# Side-chain preferences of a minibinder against the Smurf1 C2 domain

The target is the C2 domain of the Drosophila melanogaster E3 ubiquitin-protein ligase Smurf1: MNKLDYPRRNGTHKVRITILCARNLARKDLFRLPDPFAKVQVDGTGQVYSTEISKSSLDPKWNAHYDLFLGIGDAITITVWNQRKIHKGSGFLGCVRIPAFNIQSLKGAGFQRLDL

The starting design is an 82-residue minibinder: MYIYVERESRRRRGDGKVEYVLKVYLAKSPTEEPVLVKRLRVVIPEDPDGEVLFVFIEDEDGRIYLLVFLGGRVKVIDLTPQ

Predicted starting complex, target first:
Amino acid sequence: MNKLDYPRRNGTHKVRITILCARNLARKDLFRLPDPFAKVQVDGTGQVYSTEISKSSLDPKWNAHYDLFLGIGDAITITVWNQRKIHKGSGFLGCVRIPAFNIQSLKGAGFQRLDL
Amino acid sequence: MYIYVERESRRRRGDGKVEYVLKVYLAKSPTEEPVLVKRLRVVIPEDPDGEVLFVFIEDEDGRIYLLVFLGGRVKVIDLTPQ
């Protein structure tokens, strides 16, 4: 029997998310490439996952899969970090947040601005 | 459902953008042979304003979406098989 990492709340629906890859991460160090990993979370719910580390890359490919349980109005936050610099407080590489996740509200031609 | 992506090609365009052609495969289990379901062309700036992040989402109804995040914006591509 598979064990859930976190209790499922009533009124949630399941979403399987794949953190595939990132491109063109910021190069903050003249001599060394970052060791990126991503965290994905459903804000305020205790659902937090981290990918494996992609060593020495500005274009990490993680292909990591997680099951998320979303209620109405829940937000998904994905952050990208350089493992090598976290202990120094300078590991943050980027963030995306999908407020009040609703795939129909995100659909459209071309790139759309994400707003709360 | 398990989603696999293979980069088939990467081509720099003369206008400062890069074209990726991606092959998207789906499998019902990790032991099943993946099946090609879509070939995508994605064009992004070679030197974008920020990080580009590629994310797939499968909902409970079996609908599958590719989300491409660039510069605080998102593009949503429906990959659901027919």

At the site, binder strand 4 pairs with the target backbone between Arg16 and Arg23, while binder strand 6 pairs with target Gln112. Binder side chains cover a hydrophobic surface that includes target Ile17, Ile78, Val96 and Phe111. Every structure and every statement about binding comes from prediction rather than measurement. Each trial is compared with the parent, the best design up to that point.

## 1. p.Arg7Ile, p.Leu53Tyr and p.Gly71Ala

In this variant, the predicted interaction with the target is strengthened, and it becomes the parent. Binder Ile7 removes a positive charge near target Arg23. Binder Tyr53 retains target Ala22 and Val96 and exchanges Ile78 for Val80, while binder position 71 makes no stable contact either way. Reduced repulsion and better packing are both plausible, but no change is tested alone.

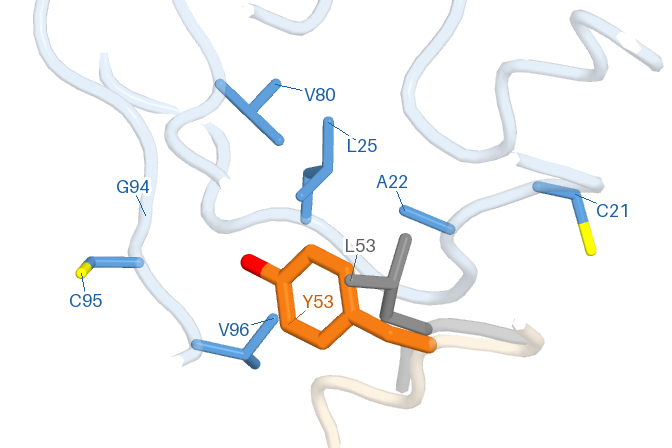
The p.Leu53Tyr change, with the old side chain gray, the new one orange, and target residues including Ala22, Val80 and Val96 blue. Each close-up shows one of several predicted models, with close polar atoms joined by dashes; the discussion ignores those that don't recur across predictions.

## 2. p.Val76Arg

The verdict on p.Val76Arg is reduced predicted binding. In strand 6, valine rests against target Leu106 and Lys107. Arginine keeps Leu106 and hydrogen-bonds to the backbone of target Ile103, but loses Lys107. A long cation is probably ill-suited beside that lysine.

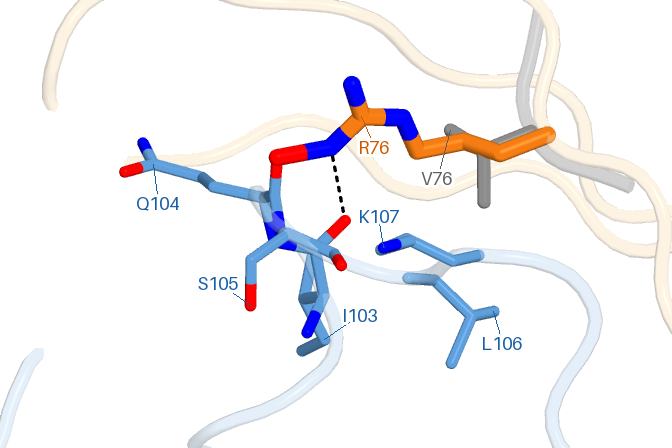
The p.Val76Arg change beside target Ile103, Leu106 and Lys107.

## 3. p.Tyr4Gln

Bearing p.Tyr4Gln, the binder is expected to bind with essentially unchanged strength. The strand 1 tyrosine lies against target His65, whereas glutamine only grazes Asn63 and His65. This ring appears dispensable, although the parent is retained.

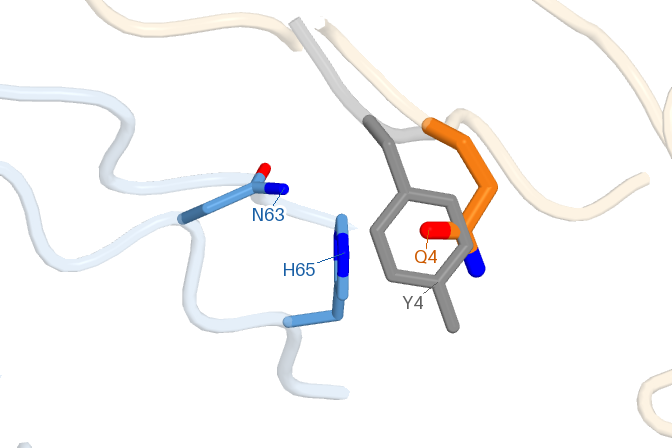
The p.Tyr4Gln change near target Asn63 and His65.

## 4. p.Glu58Phe

In the p.Glu58Phe variant, the modelled interaction is weakened. The backbone hydrogen bond to target Arg16 persists and the ring adds packing there, but binder Phe56 and Ile57 lose target Thr18 and Phe101, respectively. An acidic residue may better complement the arginine, or the ring may disturb its strand 4 neighbours.

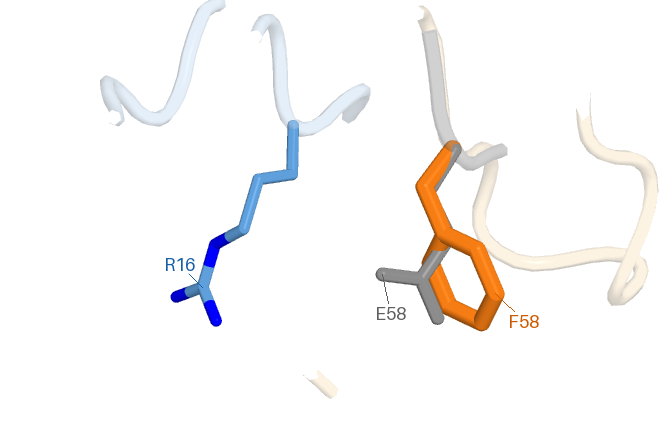
The p.Glu58Phe change alongside target Arg16.

## 5. p.Met1Gln

For p.Met1Gln, the computed verdict is little change in binding, and the parent stands. Both terminal residues hydrogen-bond to target Arg16 through their backbone, which probably makes the side chain unimportant.

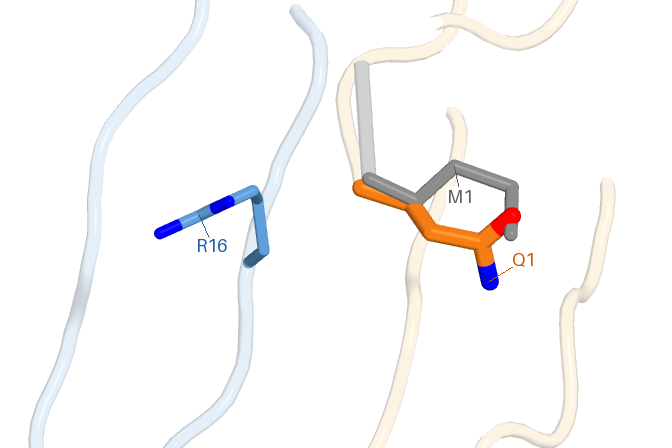
The p.Met1Gln change with target Arg16.

## 6. p.Asp78Asn

With p.Asp78Asn, the binder is predicted to bind about as strongly, and the change is not kept. The neutral amide gives up a salt bridge to target Lys107 and only brushes target Arg113. Either the bridge contributes little, or new contacts from binder Arg39 and Arg41 to target Leu116 compensate.

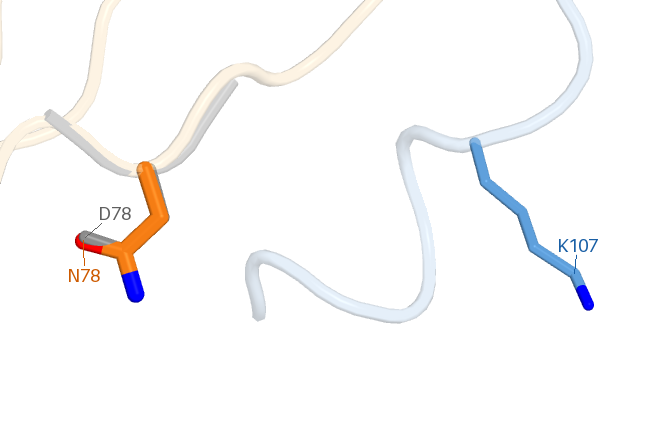
The p.Asp78Asn change with target Lys107.

## 7. p.Val55Tyr

In the p.Val55Tyr variant, the computed interaction is weakened. Valine projects from strand 4 toward target Ile17, Ile19 and Ile78; tyrosine trades Ile17 for Val96. Binder Gly72 also loses its backbone bond to target Leu114. A large, polar-tipped ring may fit this aliphatic cluster poorly.

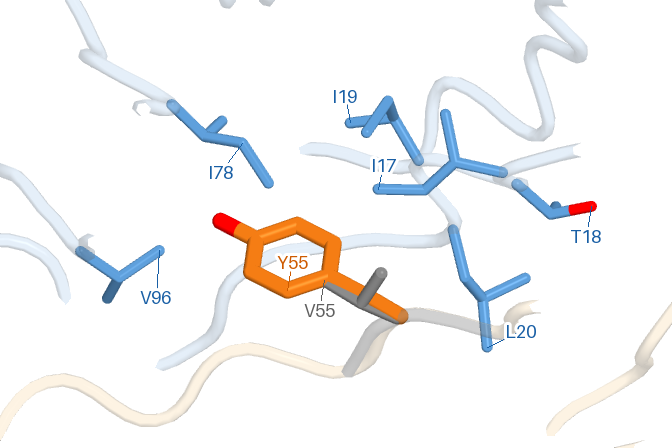
The p.Val55Tyr change among target Ile17, Ile19, Ile78 and Val96.

## 8. p.Phe56Ala

The verdict on p.Phe56Ala is greatly improved predicted binding, and the change is carried forward. Alanine keeps the backbone bond to target Thr18 and contact with Leu20, but no longer packs against Thr18. Binder Tyr53 gains target Leu25. The contacts alone do not explain so large a gain; removing the ring may relieve crowding between the paired strands.

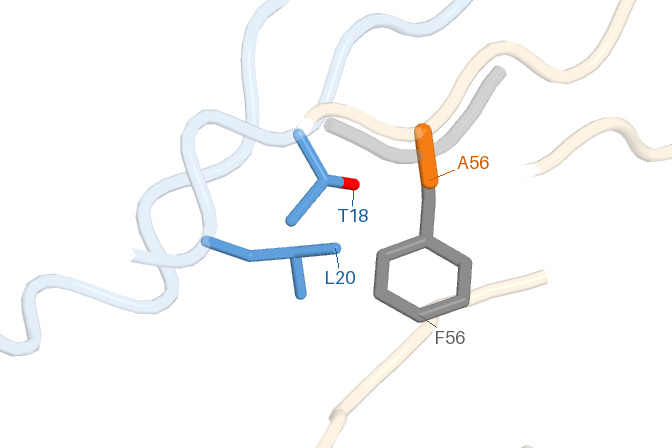
The p.Phe56Ala change beside target Thr18 and Leu20.

## 9. p.Tyr2Ala

Bearing p.Tyr2Ala, the binder is expected to bind less strongly. The strand 1 tyrosine spans target Arg16 and His65, but alanine reaches only His65. Binder Val68 and Leu70 also lose target Phe111, suggesting that the ring helps seat the wider interface.

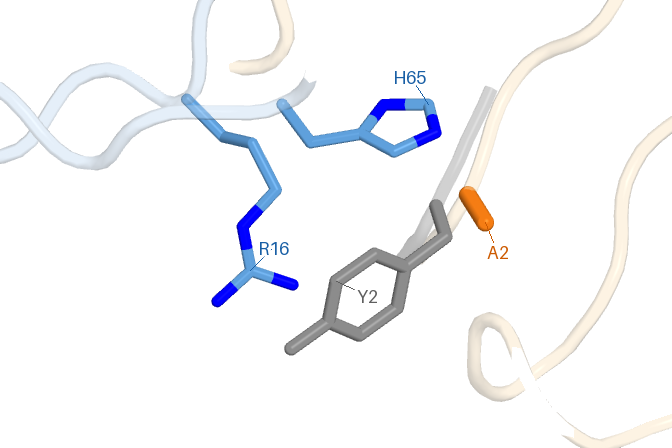
The p.Tyr2Ala change near target Arg16 and His65.

## 10. p.Tyr53Asp, p.Glu60Asp and p.Val76Lys

With these changes together, the predicted interaction is greatly weakened. In the parent, Tyr53 covers target Ala22, Leu25, Val80 and Val96, Glu60 forms a salt bridge with target Arg8, and Val76 meets target Leu106 and Lys107. The variant cannot be placed reliably, so its contacts are unknown. Burying aspartate in a hydrophobic patch is probably costly, although any of the changes could contribute.

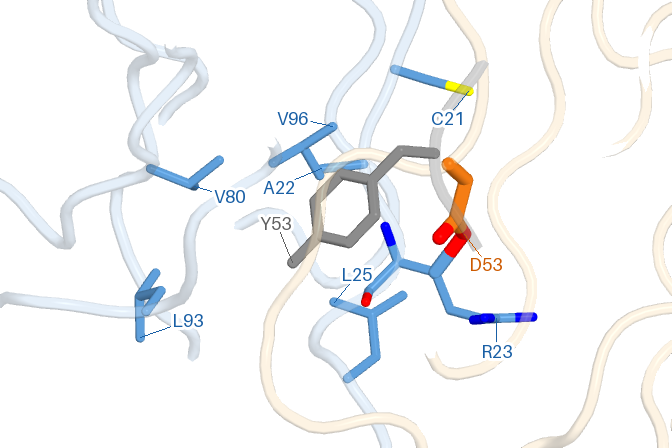
The p.Tyr53Asp change with target Ala22, Leu25, Val80 and Val96.

## 11. p.Val76Ile

The modelled verdict on p.Val76Ile is essentially unchanged binding, so valine stays. Isoleucine preserves contact with target Leu106 and Lys107 and adds Ile103. This surface seems to accept a larger aliphatic group without rewarding it.

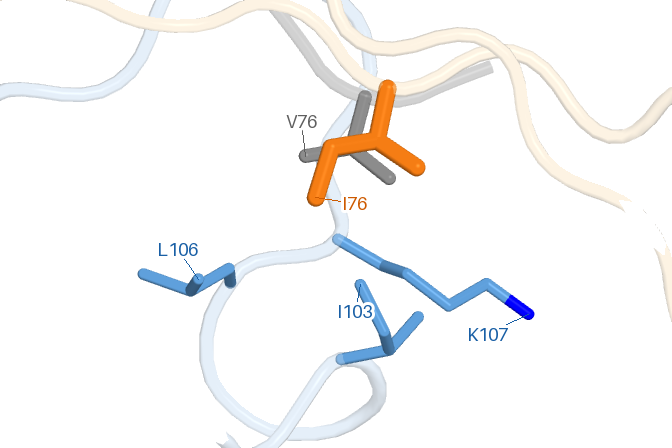
The p.Val76Ile change beside target Ile103, Leu106 and Lys107.

## 12. p.Ile3Val

Carrying p.Ile3Val, the binder is predicted to bind more strongly and becomes the parent. Both residues, in strand 1, make only glancing contact with target Thr18, Leu20 and His65, so the contacts leave the gain unexplained.

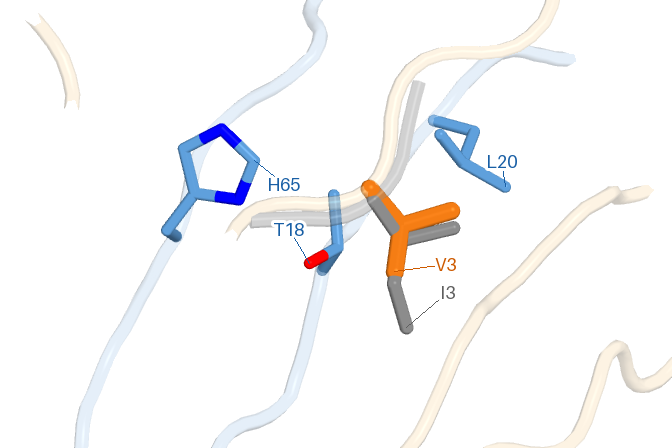
The p.Ile3Val change near target Thr18, Leu20 and His65.

## 13. p.Glu51Tyr

In the p.Glu51Tyr variant, the modelled interaction is weakened. The loop glutamate lies against target Leu25 and hydrogen-bonds to the Ala26 backbone. Tyrosine instead bonds to target Asn24 and touches Lys28 and Leu93, while binder Tyr53 loses target Leu25. The new contacts apparently cannot replace the original hold on this target loop.

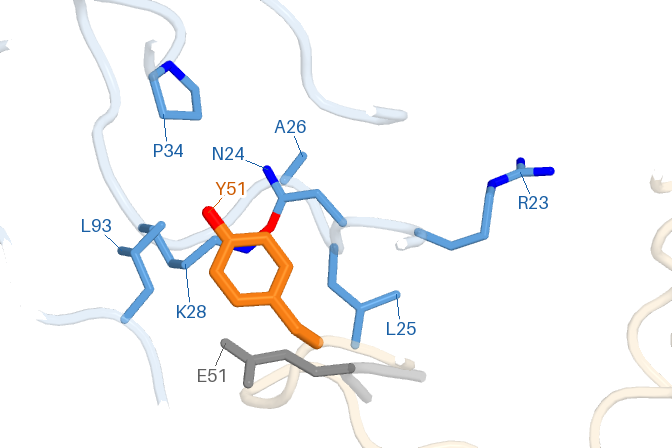
The p.Glu51Tyr change among target Asn24, Leu25, Ala26, Lys28 and Leu93.

## 14. p.Val5Met, p.Phe69Thr and p.Leu70Ile

The verdict on this combination is roughly unchanged predicted binding, and it is not adopted. Binder Met5 and Ile70 keep their predecessors' partners, target Leu20 and Phe111. Binder Thr69 retains target Val96 but loses Ile98 and Leu114. That loss is either minor or offset by the accompanying changes.

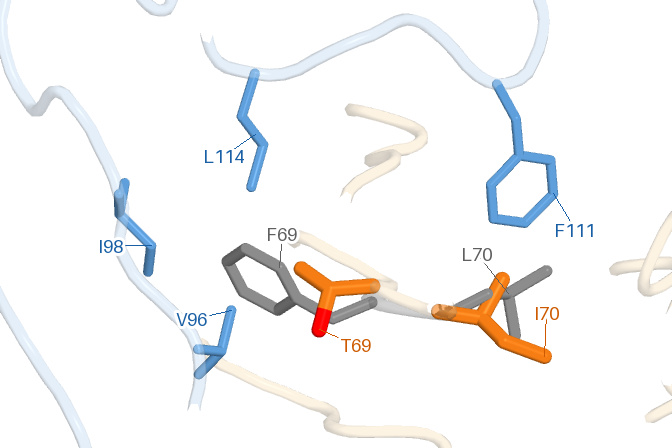
The p.Phe69Thr and p.Leu70Ile changes with target Val96, Ile98, Phe111 and Leu114.

## 15. p.Lys75Leu

Bearing p.Lys75Leu, the binder is computed to bind less strongly. Lysine lies along target Gly110 and Phe111, whereas leucine merely skims Gln112. Binder Val74 also loses its backbone bond to target Gln112. The longer, unbranched chain may help keep strand 6 paired.

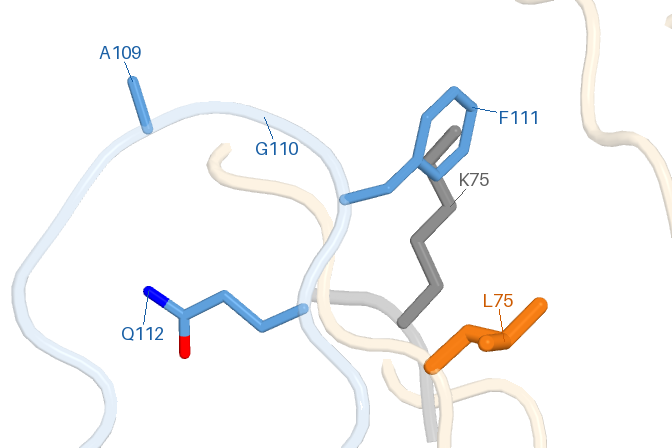
The p.Lys75Leu change beside target Gly110, Phe111 and Gln112.

## 16. p.Ile44Met, p.Tyr53Arg and p.Phe54Ile

In this variant, the predicted interaction is greatly weakened. Binder Arg53 keeps target Ala22 but abandons Leu25, Val80 and Val96 for Gly94 and a hydrogen bond to the Leu93 backbone. Binder Ile54 preserves the contacts with target Leu20 and Cys21, and position 44 loses a marginal one with target Phe111. Lost hydrophobic packing at binder position 53 is a plausible cause, though not isolated.

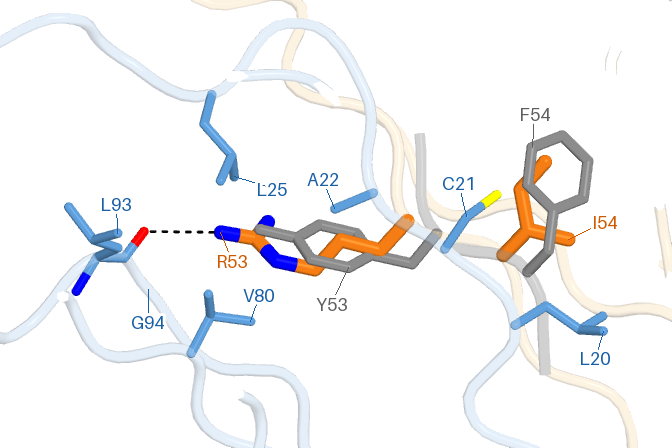
The p.Tyr53Arg and p.Phe54Ile changes among target Leu20, Cys21, Ala22, Val80 and Leu93.

## The preferred design and the target's requirements

The best design overall, from trial 12, carries p.Ile3Val, p.Arg7Ile, p.Leu53Tyr, p.Phe56Ala and p.Gly71Ala, and is predicted to bind far better than the start: MYVYVEIESRRRRGDGKVEYVLKVYLAKSPTEEPVLVKRLRVVIPEDPDGEVYFVAIEDEDGRIYLLVFLAGRVKVIDLTPQ

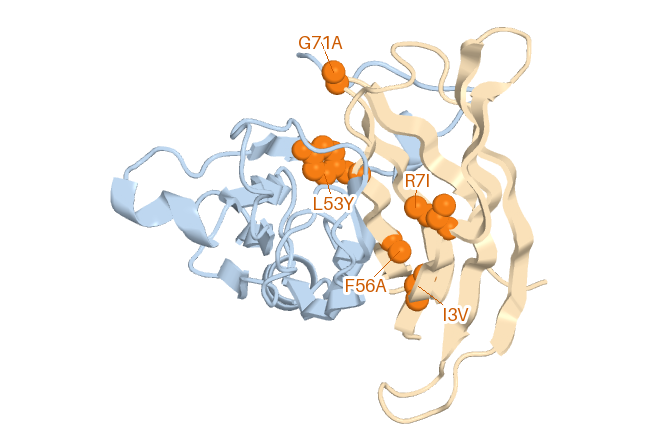
The final complex, with the target pale blue, the binder pale orange, and side chains that differ from the start as orange spheres.

The predictions favor a binder whose backbone pairs with the target along strand 4 and through Gly72 and Val74. Within binder strand 4, they favor alanine over phenylalanine at 56, the largest gain from a single change, along with compact valine at 55 and glutamate at 58. Binder Tyr53 on the hydrophobic patch and an uncharged residue 7 near target Arg23 are supported only in combination.

Around this core, the predictions favor binder Tyr2, Val3, Glu51 and Lys75, with valine or isoleucine at 76, while positions 1, 4 and 78 tolerate the amides tried. They disfavor the aromatic replacements at 51, 55 and 58, positive charge at 76 and, on evidence from combined changes, either charge at 53.